How can a small helical protein grip a surface made mostly of loops, where aromatic rings, charged side chains and backbone groups lie close together? A binder must cover the greasy parts without stranding polar groups away from water. That is the problem posed by this site on 4-hydroxybenzoyl-CoA thioesterase from Actinomycetes.

Target sequence: MPPESADRPTSRDFPVHWPVSTRWTDNDMFGHLNNAVYYALFDTAINGWINTTVDVDPVSAPWLGVVAESGCQYFAELRFPDPLTVGLSVARLGNSSVTYRLALFERDAVQVAAIGHWVHVYVDRSTRRPVPIPEAIRSLLETARVE

Starting binder, a 79-residue minibinder: HNLNKKNYTRKELEQMVRDYLEDKAPYQQLQKQYEQLVKAGKATPEIIAGYKRRAADFQKYERQLMSDPQFVKVLKELQ

Computed backbone of the complex, before any changes:
């Protein structure tokens, strides 16, 4: 059973708010956002926040942030054209890995419609072995850390 | 009410037009399919409710876009 709404995080628990967009075709046959789209929105928000804030070229970088784990819990349905925002926090910051806590909610809502988690591991682009999180990225992640 | 309201760039407007046209085609196909079901007497209550919700969402989106003169101008230029 999903947690009661009083036990859920709110949008205010997430230091980063990233606006995300949907398309009419993102709705399923019942007129609600397809569950897979939630994952695409989380991915977009994480990468958009990093790539917009840190001056790195992801095509030429000698490292990659790869997804090691992800998950989502759904509490309320959303749909296009609801104006949507991803809330993002860094729950754990390791040497090579970062765990994000995420939420999806209507713009300005306190109650979140979904929460998720996302684990990135930074690896060497050629060998795929773990590497330390690049310093520019680590500095950004520290600003969103929530204990 | 905000004197420094942000306008869309040309690149943003072009993307909005492309997204709209890409969504409009499957919407028009859905409309045709729905009309065929109604004409044949095969539109169940569930089919009717689902169509109405999806159509209302598209029509609201379309009205919002068409109310923006910049969007309309770029739409005409790209067609």
């Amino acid at each position: 059973m999903p947690p009661e709404s009083a036990d859920r995080p709110t949008s205010r628990d997430f230091p980063v708010h990233w606006p995300v967009s949907t398309r009419w075709t993102d709705n399923d046959m019942f007129g609600h956002l397809n569950n897979a789209v939630y994952y695409a929105l989380f991915d977009t928000a994480i990468n958009g926040w990093i790539n917009t804030t840190v001056d790195v070229d992801p095509v030429s970088a000698p490292w990659l942030g790869v997804v090691a784990e992800s998950g989502c819990q759904y509490f309320a349905e959303l749909r296009f054209p609801d104006p949507l925002t991803v809330g993002l926090s860094v729950a754990r910051l390791g040497n090579s890995s970062v765990t994000y806590r995420l939420a999806l909610f209507e713009r300005d809502a306190v109650q979140v419609a979904a929460i998720g988690h996302w684990v990135h591991v930074y690896v060497d682009r050629s060998t795929r072995r773990p590497v330390p999180i690049p310093e520019a990225i680590r500095s950004l992640l520290e600003t969103a850390r929530v204990e | 009410h905000n004197l420094n309201k942000k306008n869309y760039t040309r690149k943003e407007l072009e993307q909005m037009v492309r997204d709209y046209l890409e969504d409009k085609a499957p919407y028009q196909q859905l409309q045709k399919q729905y009309e065929q079901l109604v004409k044949a007497g095969k539109a169940t209550p569930e089919i009717i409710a689902g169509y109405k919700r999806r159509a209302a969402d598209f029509q609201k989106y379309e009205r919002q876009l068409m109310s923006d003169p910049q969007f309309v101008k770029v739409l005409k230029e790209l067609q």

All structures and binding changes here are computed predictions, not measurements. Each mutant is compared with the parent sequence, the best design up to that point. Edits are always in the binder, and target residues are marked as such.

## Mutant 1

Q: In helix 2, R53 hydrogen-bonds to the backbone of target F30, and R54 lies against target W24, M29 and G31. With R to Q at position 53 and R to Y at position 54, is binding predicted to be more or less avid?

A: Less avid. No reliable complex emerges, so contacts cannot show which edit is responsible.

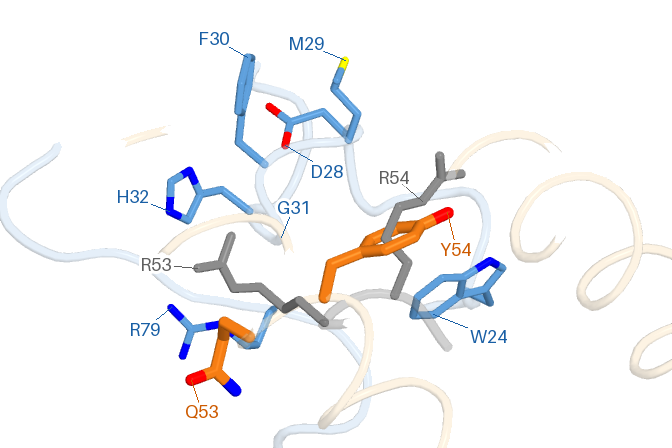
R to Q at 53 and R to Y at 54 near target W24, F30 and G31, with old side chains gray, new ones orange and target residues blue. Each close-up shows one of several predicted models, with close polar atoms joined by dashes; the text follows the consensus of the predictions, so the two can differ.

## Mutant 2

Q: D57 in helix 2 touches target P81 and forms a salt bridge with target R79. Does D to A at position 57 enhance predicted binding?

A: Yes, and the edit is kept. A57 only grazes target W24, N27, F80 and P81, while binder K60 now meets target P81. Fitting a carboxylate into this spot may cost more than its salt bridge repays.

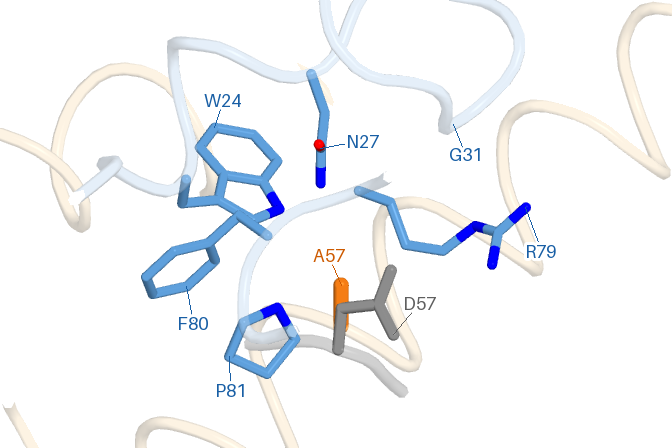
D to A at 57, with target R79, F80 and P81.

## Mutant 3

Q: R53 bonds to the target F30 backbone, and R54 contacts target W24 and M29. With R to H at position 53 and R to K at position 54, would predicted binding remain the same?

A: No, it would decrease, and no dependable pose is found. Lysine retains the charge at 54, so that charge alone seems insufficient.

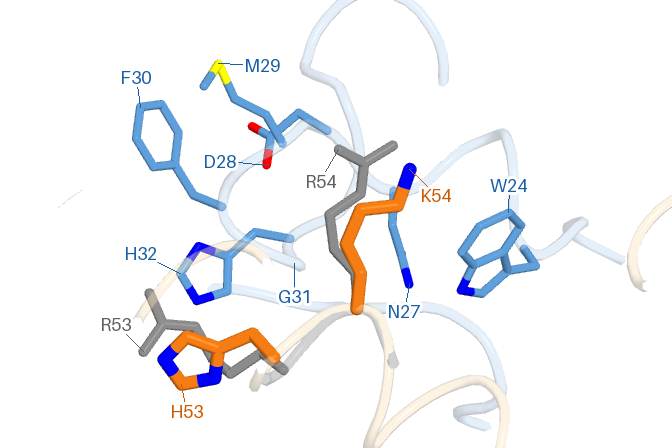
R to H at 53 and R to K at 54, with target W24, M29 and F30.

## Mutant 4

Q: D23 in helix 1 pairs with target R23 and bonds to the target W24 backbone; R54 rests on target W24 and M29. Would D to E at position 23 with R to M at position 54 be preferred?

A: Yes, it is predicted to bind better, and both edits stay. E23 gives up the salt bridge but bonds to the backbone of target W24 and T25. M54 lies against target W24, N27, D28 and G31, and binder R53 reaches target H32. Uncharged methionine plausibly suits the tryptophan's surroundings, though either edit could be responsible.

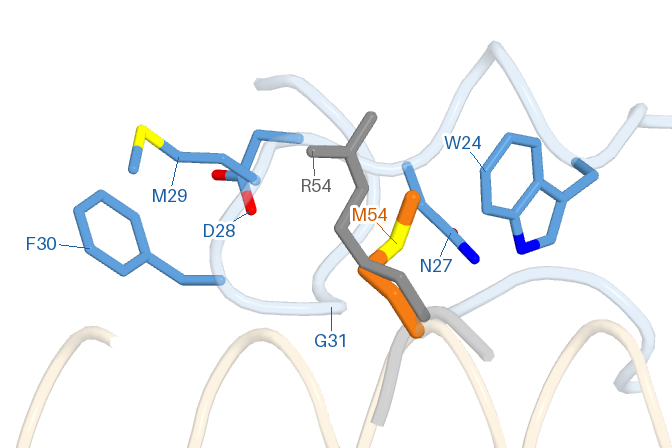
R to M at 54, with target W24, N27, D28 and G31.

## Mutant 5

Q: Q64 in helix 2 brushes target P81. What is the predicted verdict on Q to M at position 64: tighter, looser or the same?

A: About the same, so the parent sequence stands. M64 settles on target P81, while binder P26 leaves target T25. An added nonpolar contact need not bring a net gain.

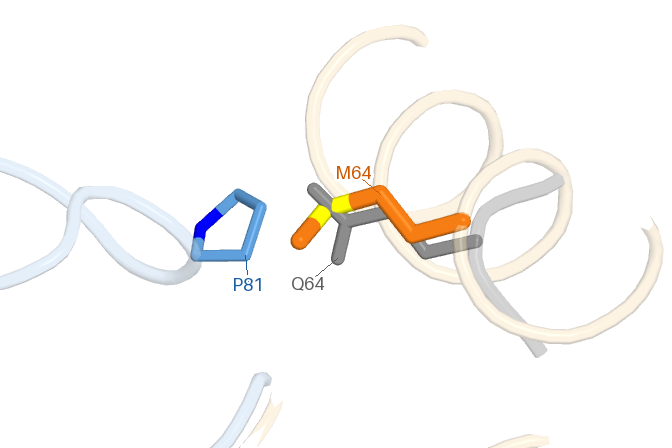
Q to M at 64, with target P81.

## Mutant 6

Q: A57 lightly touches target W24, N27, F80 and P81. Would one anticipate weaker binding from A to H at position 57?

A: Yes, far weaker binding is predicted, with no credible docking. This single edit suggests that the space between these target residues cannot hold a ring.

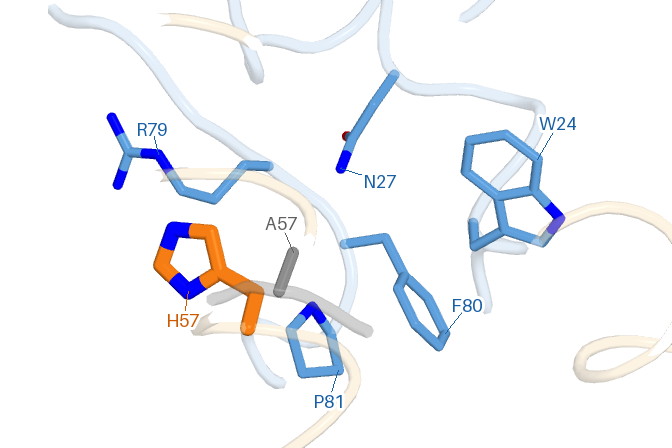
A to H at 57, with target W24, N27, F80 and P81.

## Mutant 7

Q: L30 in helix 1 leans on target W24. Does L to F at position 30 make predicted binding more or less avid?

A: More avid, and the edit is retained. Binder F30 spans target W24 and M29, probably covering more nonpolar surface with its broad ring. Binder E23 also pairs with target R23, while binder P26 slips off target W24.

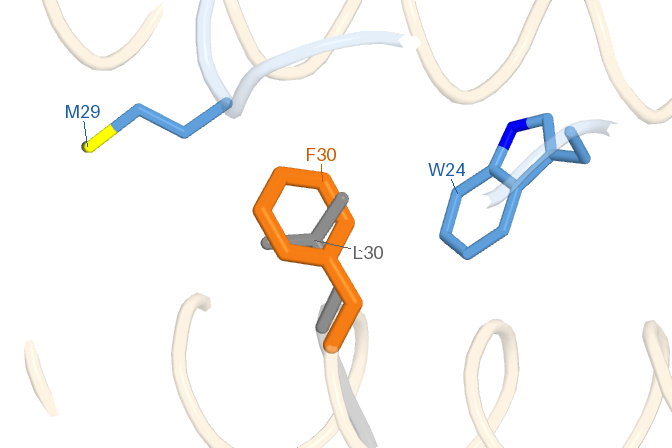
L to F at 30, with target W24 and M29.

## Mutant 8

Q: N2, in the binder's opening loop, grazes target R107. E23 pairs with target R23 and bonds to the backbone of target W24 and T25. Does N to D at position 2 with E to D at position 23 enhance predicted binding?

A: No, it reduces it. D2 finds no lasting partner, the shorter D23 keeps the salt bridge but loses the backbone bonds, and binder M54 leaves target M29. Either edit may contribute.

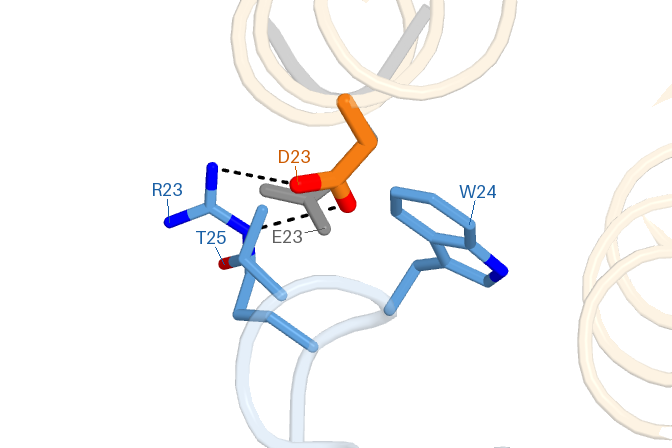
E to D at 23, with target R23, W24 and T25.

## Mutant 9

Q: N2 skims target R107, and P26 in helix 1 rests on target T25. With N to D at position 2 and P to D at position 26, would predicted binding remain the same?

A: No, it would decrease. D2 brushes target S21, and D26 touches target W24 and T25. The opening loop gains contacts, but binder E23 loses its bond to target T25 and binder M54 leaves target M29. Shared with mutant 8, D2 is a suspect, though untested alone.

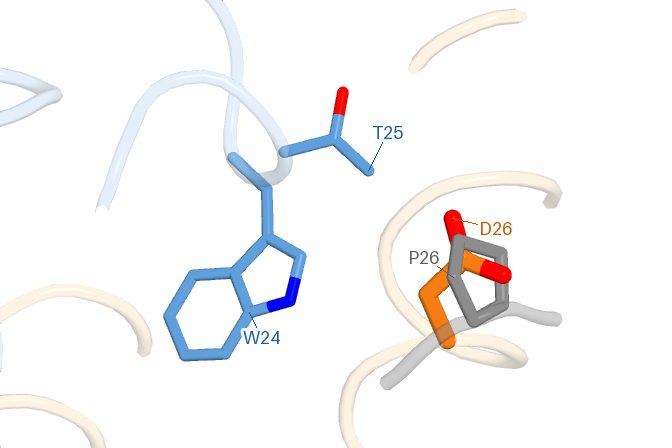
P to D at 26, with target W24 and T25.

## Mutant 10

Q: E23 engages target R23, W24 and T25, and P26 sits on target T25. Would E to D at position 23 with P to D at position 26 be preferred?

A: Yes, it is predicted to bind better and becomes the parent sequence. D23 keeps only its packing on target W24, which D26 grazes. Binder L3 gains target F80, but binder F30 and M54 lose contacts and R53 nears the like-charged target R79. The contacts do not explain the gain. Both edits fared worse alongside D2, which strengthens the suspicion against it.

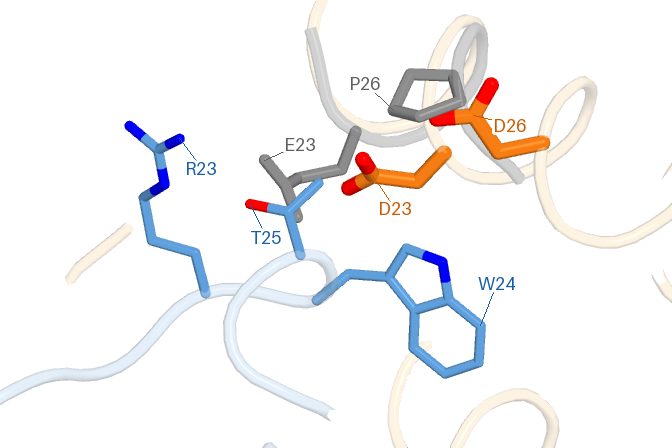
E to D at 23 and P to D at 26, with target R23, W24 and T25.

## Mutant 11

Q: G50 in helix 2 skims target M29, F30 and G31. R53 bonds to target F30 and H32, near target R79. What is the predicted verdict on G to E at position 50 with R to E at position 53?

A: Far looser, with no trustworthy pose. Glutamate at 53 might attract target R79 but cannot donate arginine's hydrogen bonds, and any side chain at 50 may crowd the target loop.

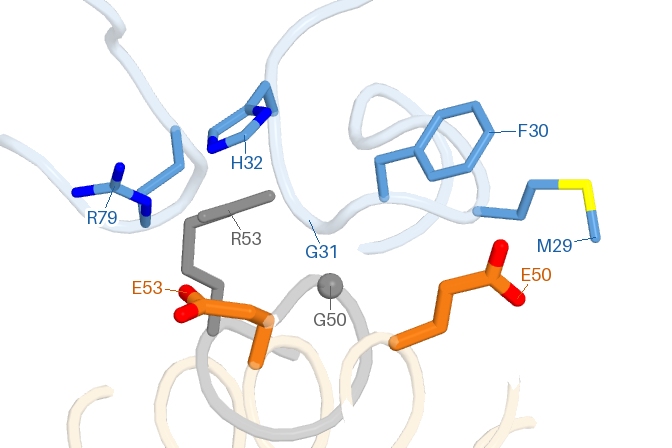
G to E at 50 and R to E at 53, with target F30, G31, H32 and R79.

## Mutant 12

Q: In helix 2, M54 and F58 both press on target W24, and M54 also meets target G31. Would one anticipate weaker binding from M to R at position 54 with F to K at position 58?

A: Yes, much weaker binding is predicted, and no convincing complex forms. Two charges replace nonpolar cover for the tryptophan. Earlier parents tolerated R54, so K58 or the combination seems the likelier cause.

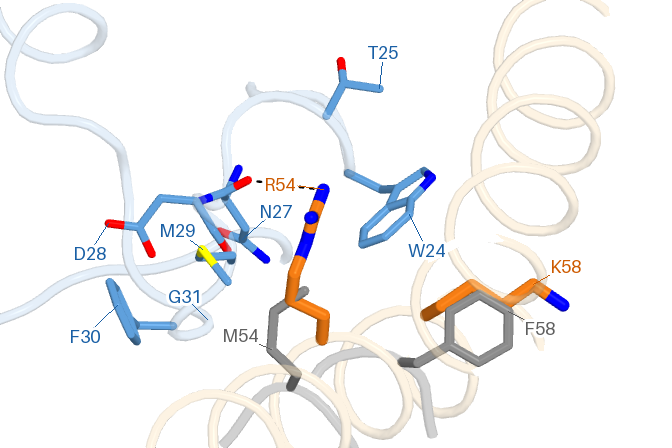
M to R at 54 and F to K at 58, with target W24 and G31.

## Mutant 13

Q: R18 in helix 1 has no persistent target contact. Does R to K at position 18 make predicted binding more or less avid?

A: About equally avid, and the edit is not kept. Binder L3 leaves target F80, but K18 also stays clear of the target, as suits a conservative swap outside the interface.

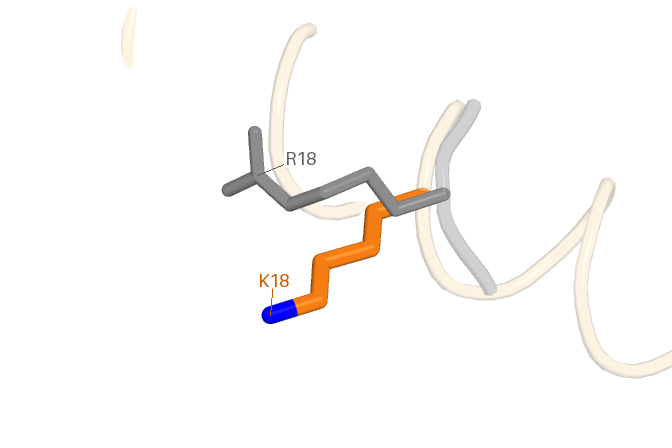
R to K at 18, with no target residue close enough to draw.

## Mutant 14

Q: N4 in the opening loop brushes target P83 and R107, and A57 sits near target W24, N27 and R79 to P81. Does N to E at position 4 with A to W at position 57 enhance predicted binding?

A: No, it reduces it greatly, leaving no reliable pose. Tryptophan is larger than the histidine of mutant 6, so crowding is likely, although E4 may contribute.

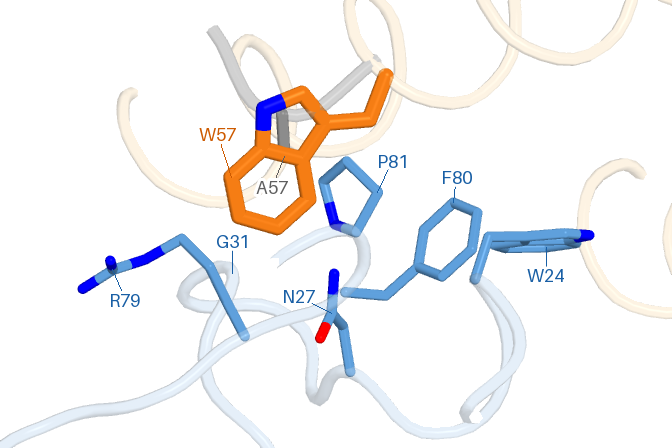
A to W at 57, with target W24, N27, F80 and P81.

## Mutant 15

Q: D23 rests on target W24, and E46 in helix 2 on target F30. With D to N at position 23 and E to D at position 46, would predicted binding remain the same?

A: No, it would fall steeply. N23 bonds to the target W24 backbone and reaches target F80, while D46 nearly loses target F30. Binder E22 and D26 gain contacts, but binder L3, F30 and K60 leave target F80, M29 and P81 respectively. The lost packing may outweigh the gains; neither edit is isolated.

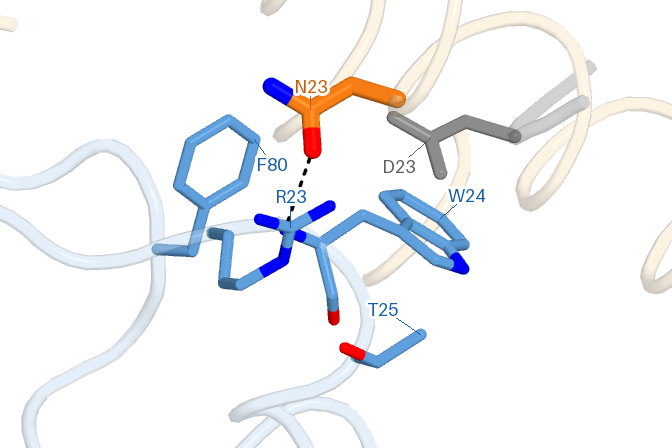
D to N at 23, with target R23, W24 and F80.

## Mutant 16

Q: R53 bonds to target F30 and H32, and A57 lies close to target W24, F80 and P81. Would R to G at position 53 with A to H at position 57 be preferred?

A: No, the parent sequence is predicted to bind far better, and the mutant has no dependable pose. H57 was already damaging alone, so this reveals little about G53.

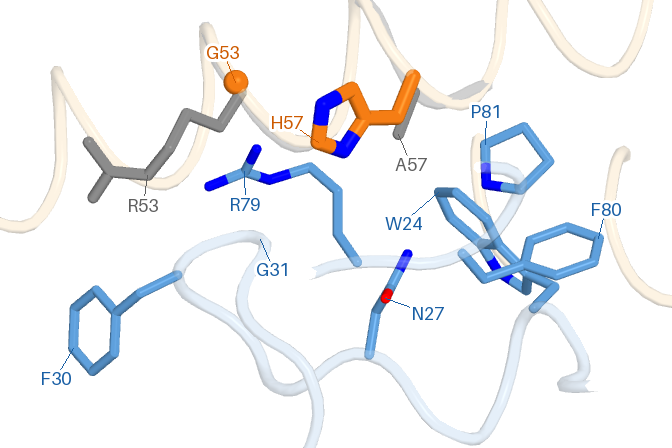
R to G at 53 and A to H at 57, laid onto the earlier design's pose, with target W24, F30 and P81.

## Mutant 17

Q: Q64 grazes target P81, and V74 in helix 3 has no stable target contact. What is the predicted verdict on Q to M at position 64 with V to T at position 74?

A: Tighter, and both edits are carried forward. M64 lies on target P81, while T74 stays off the target. Methionine suits proline's nonpolar ring, yet it made little difference in mutant 5. The gain may depend on T74 or on the edits adopted since.

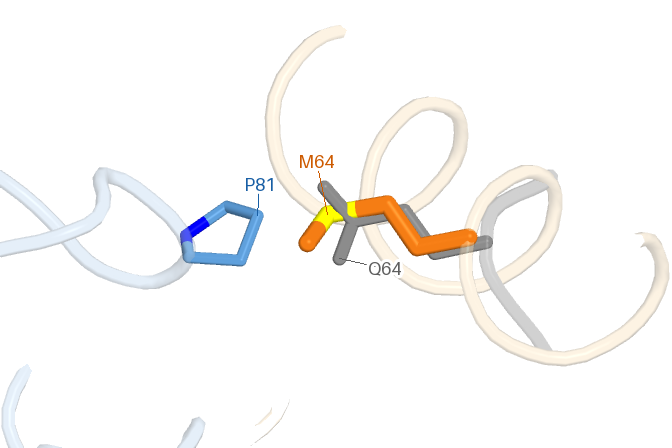
Q to M at 64, with target P81.

## Mutant 18

Q: Binder F30 covers target M29, and F58 covers target W24. Would one anticipate weaker binding from F to V at position 30 with F to L at position 58?

A: Yes, far weaker binding is predicted. V30 touches target W24 instead of M29, and L58 hardly reaches it. Helix 1 gains contacts with target R23 and T25, but binder D26 loses a hydrogen bond to target W24 and binder L3 leaves target F80. Smaller aliphatic groups probably cannot fill the space of the two rings.

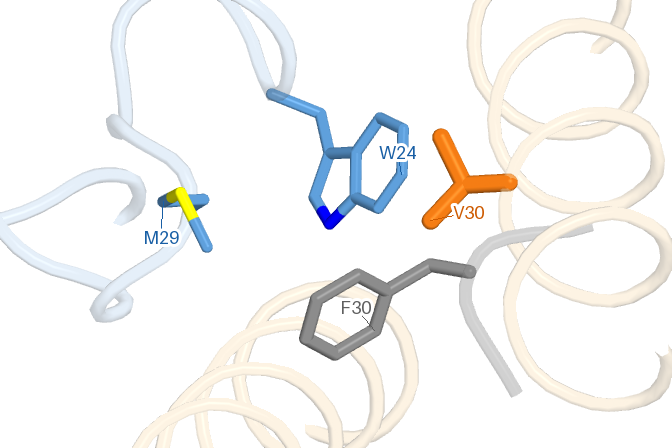
F to V at 30, with target W24 and M29.

## The resulting design

Mutant 17 is the overall best, predicted to bind far better than the start and with a confidently modelled interface. It carries D26, F30, M54, A57, M64 and T74, with position 23 back at its original D.

Final sequence: HNLNKKNYTRKELEQMVRDYLEDKADYQQFQKQYEQLVKAGKATPEIIAGYKRMAAAFQKYERMLMSDPQFVKTLKELQ

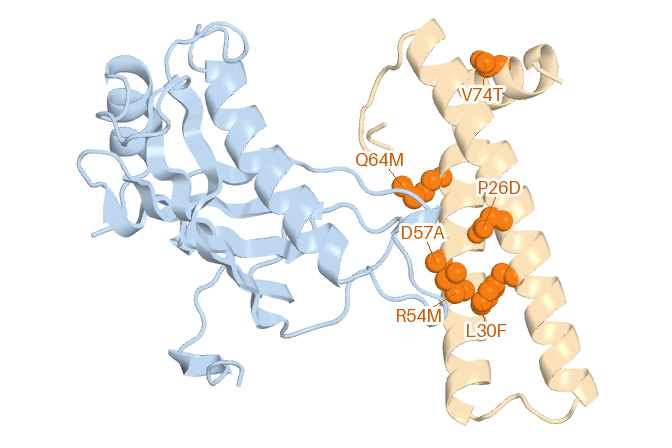
The whole final complex, with the target pale blue, the binder pale orange and side chains that differ from the start as orange spheres.

The predictions favor a binder built around target W24, enclosed by binder D23, D26, Y27, M54 and F58, with D26 adding a hydrogen bond. They favor a ring at binder position 30 for target M29 and a small side chain at 57. Arginine at 53 bonds to target F30 and H32, and every mutant replacing it fares worse, though always with a second edit.

Target F80 and P81 form another nonpolar patch, covered by binder L3, K60, Y61 and M64. At the edges, binder K60 pairs with target D82 and binder N4 bonds to target R107.

The predictions argue against bulk at 57 and, less conclusively, against aspartate at 2, glutamate at 50, charge at 58, shrinking the rings at 30 and 58 together, and combining N23 with D46. Overall, they favor close nonpolar fit over additional salt bridges.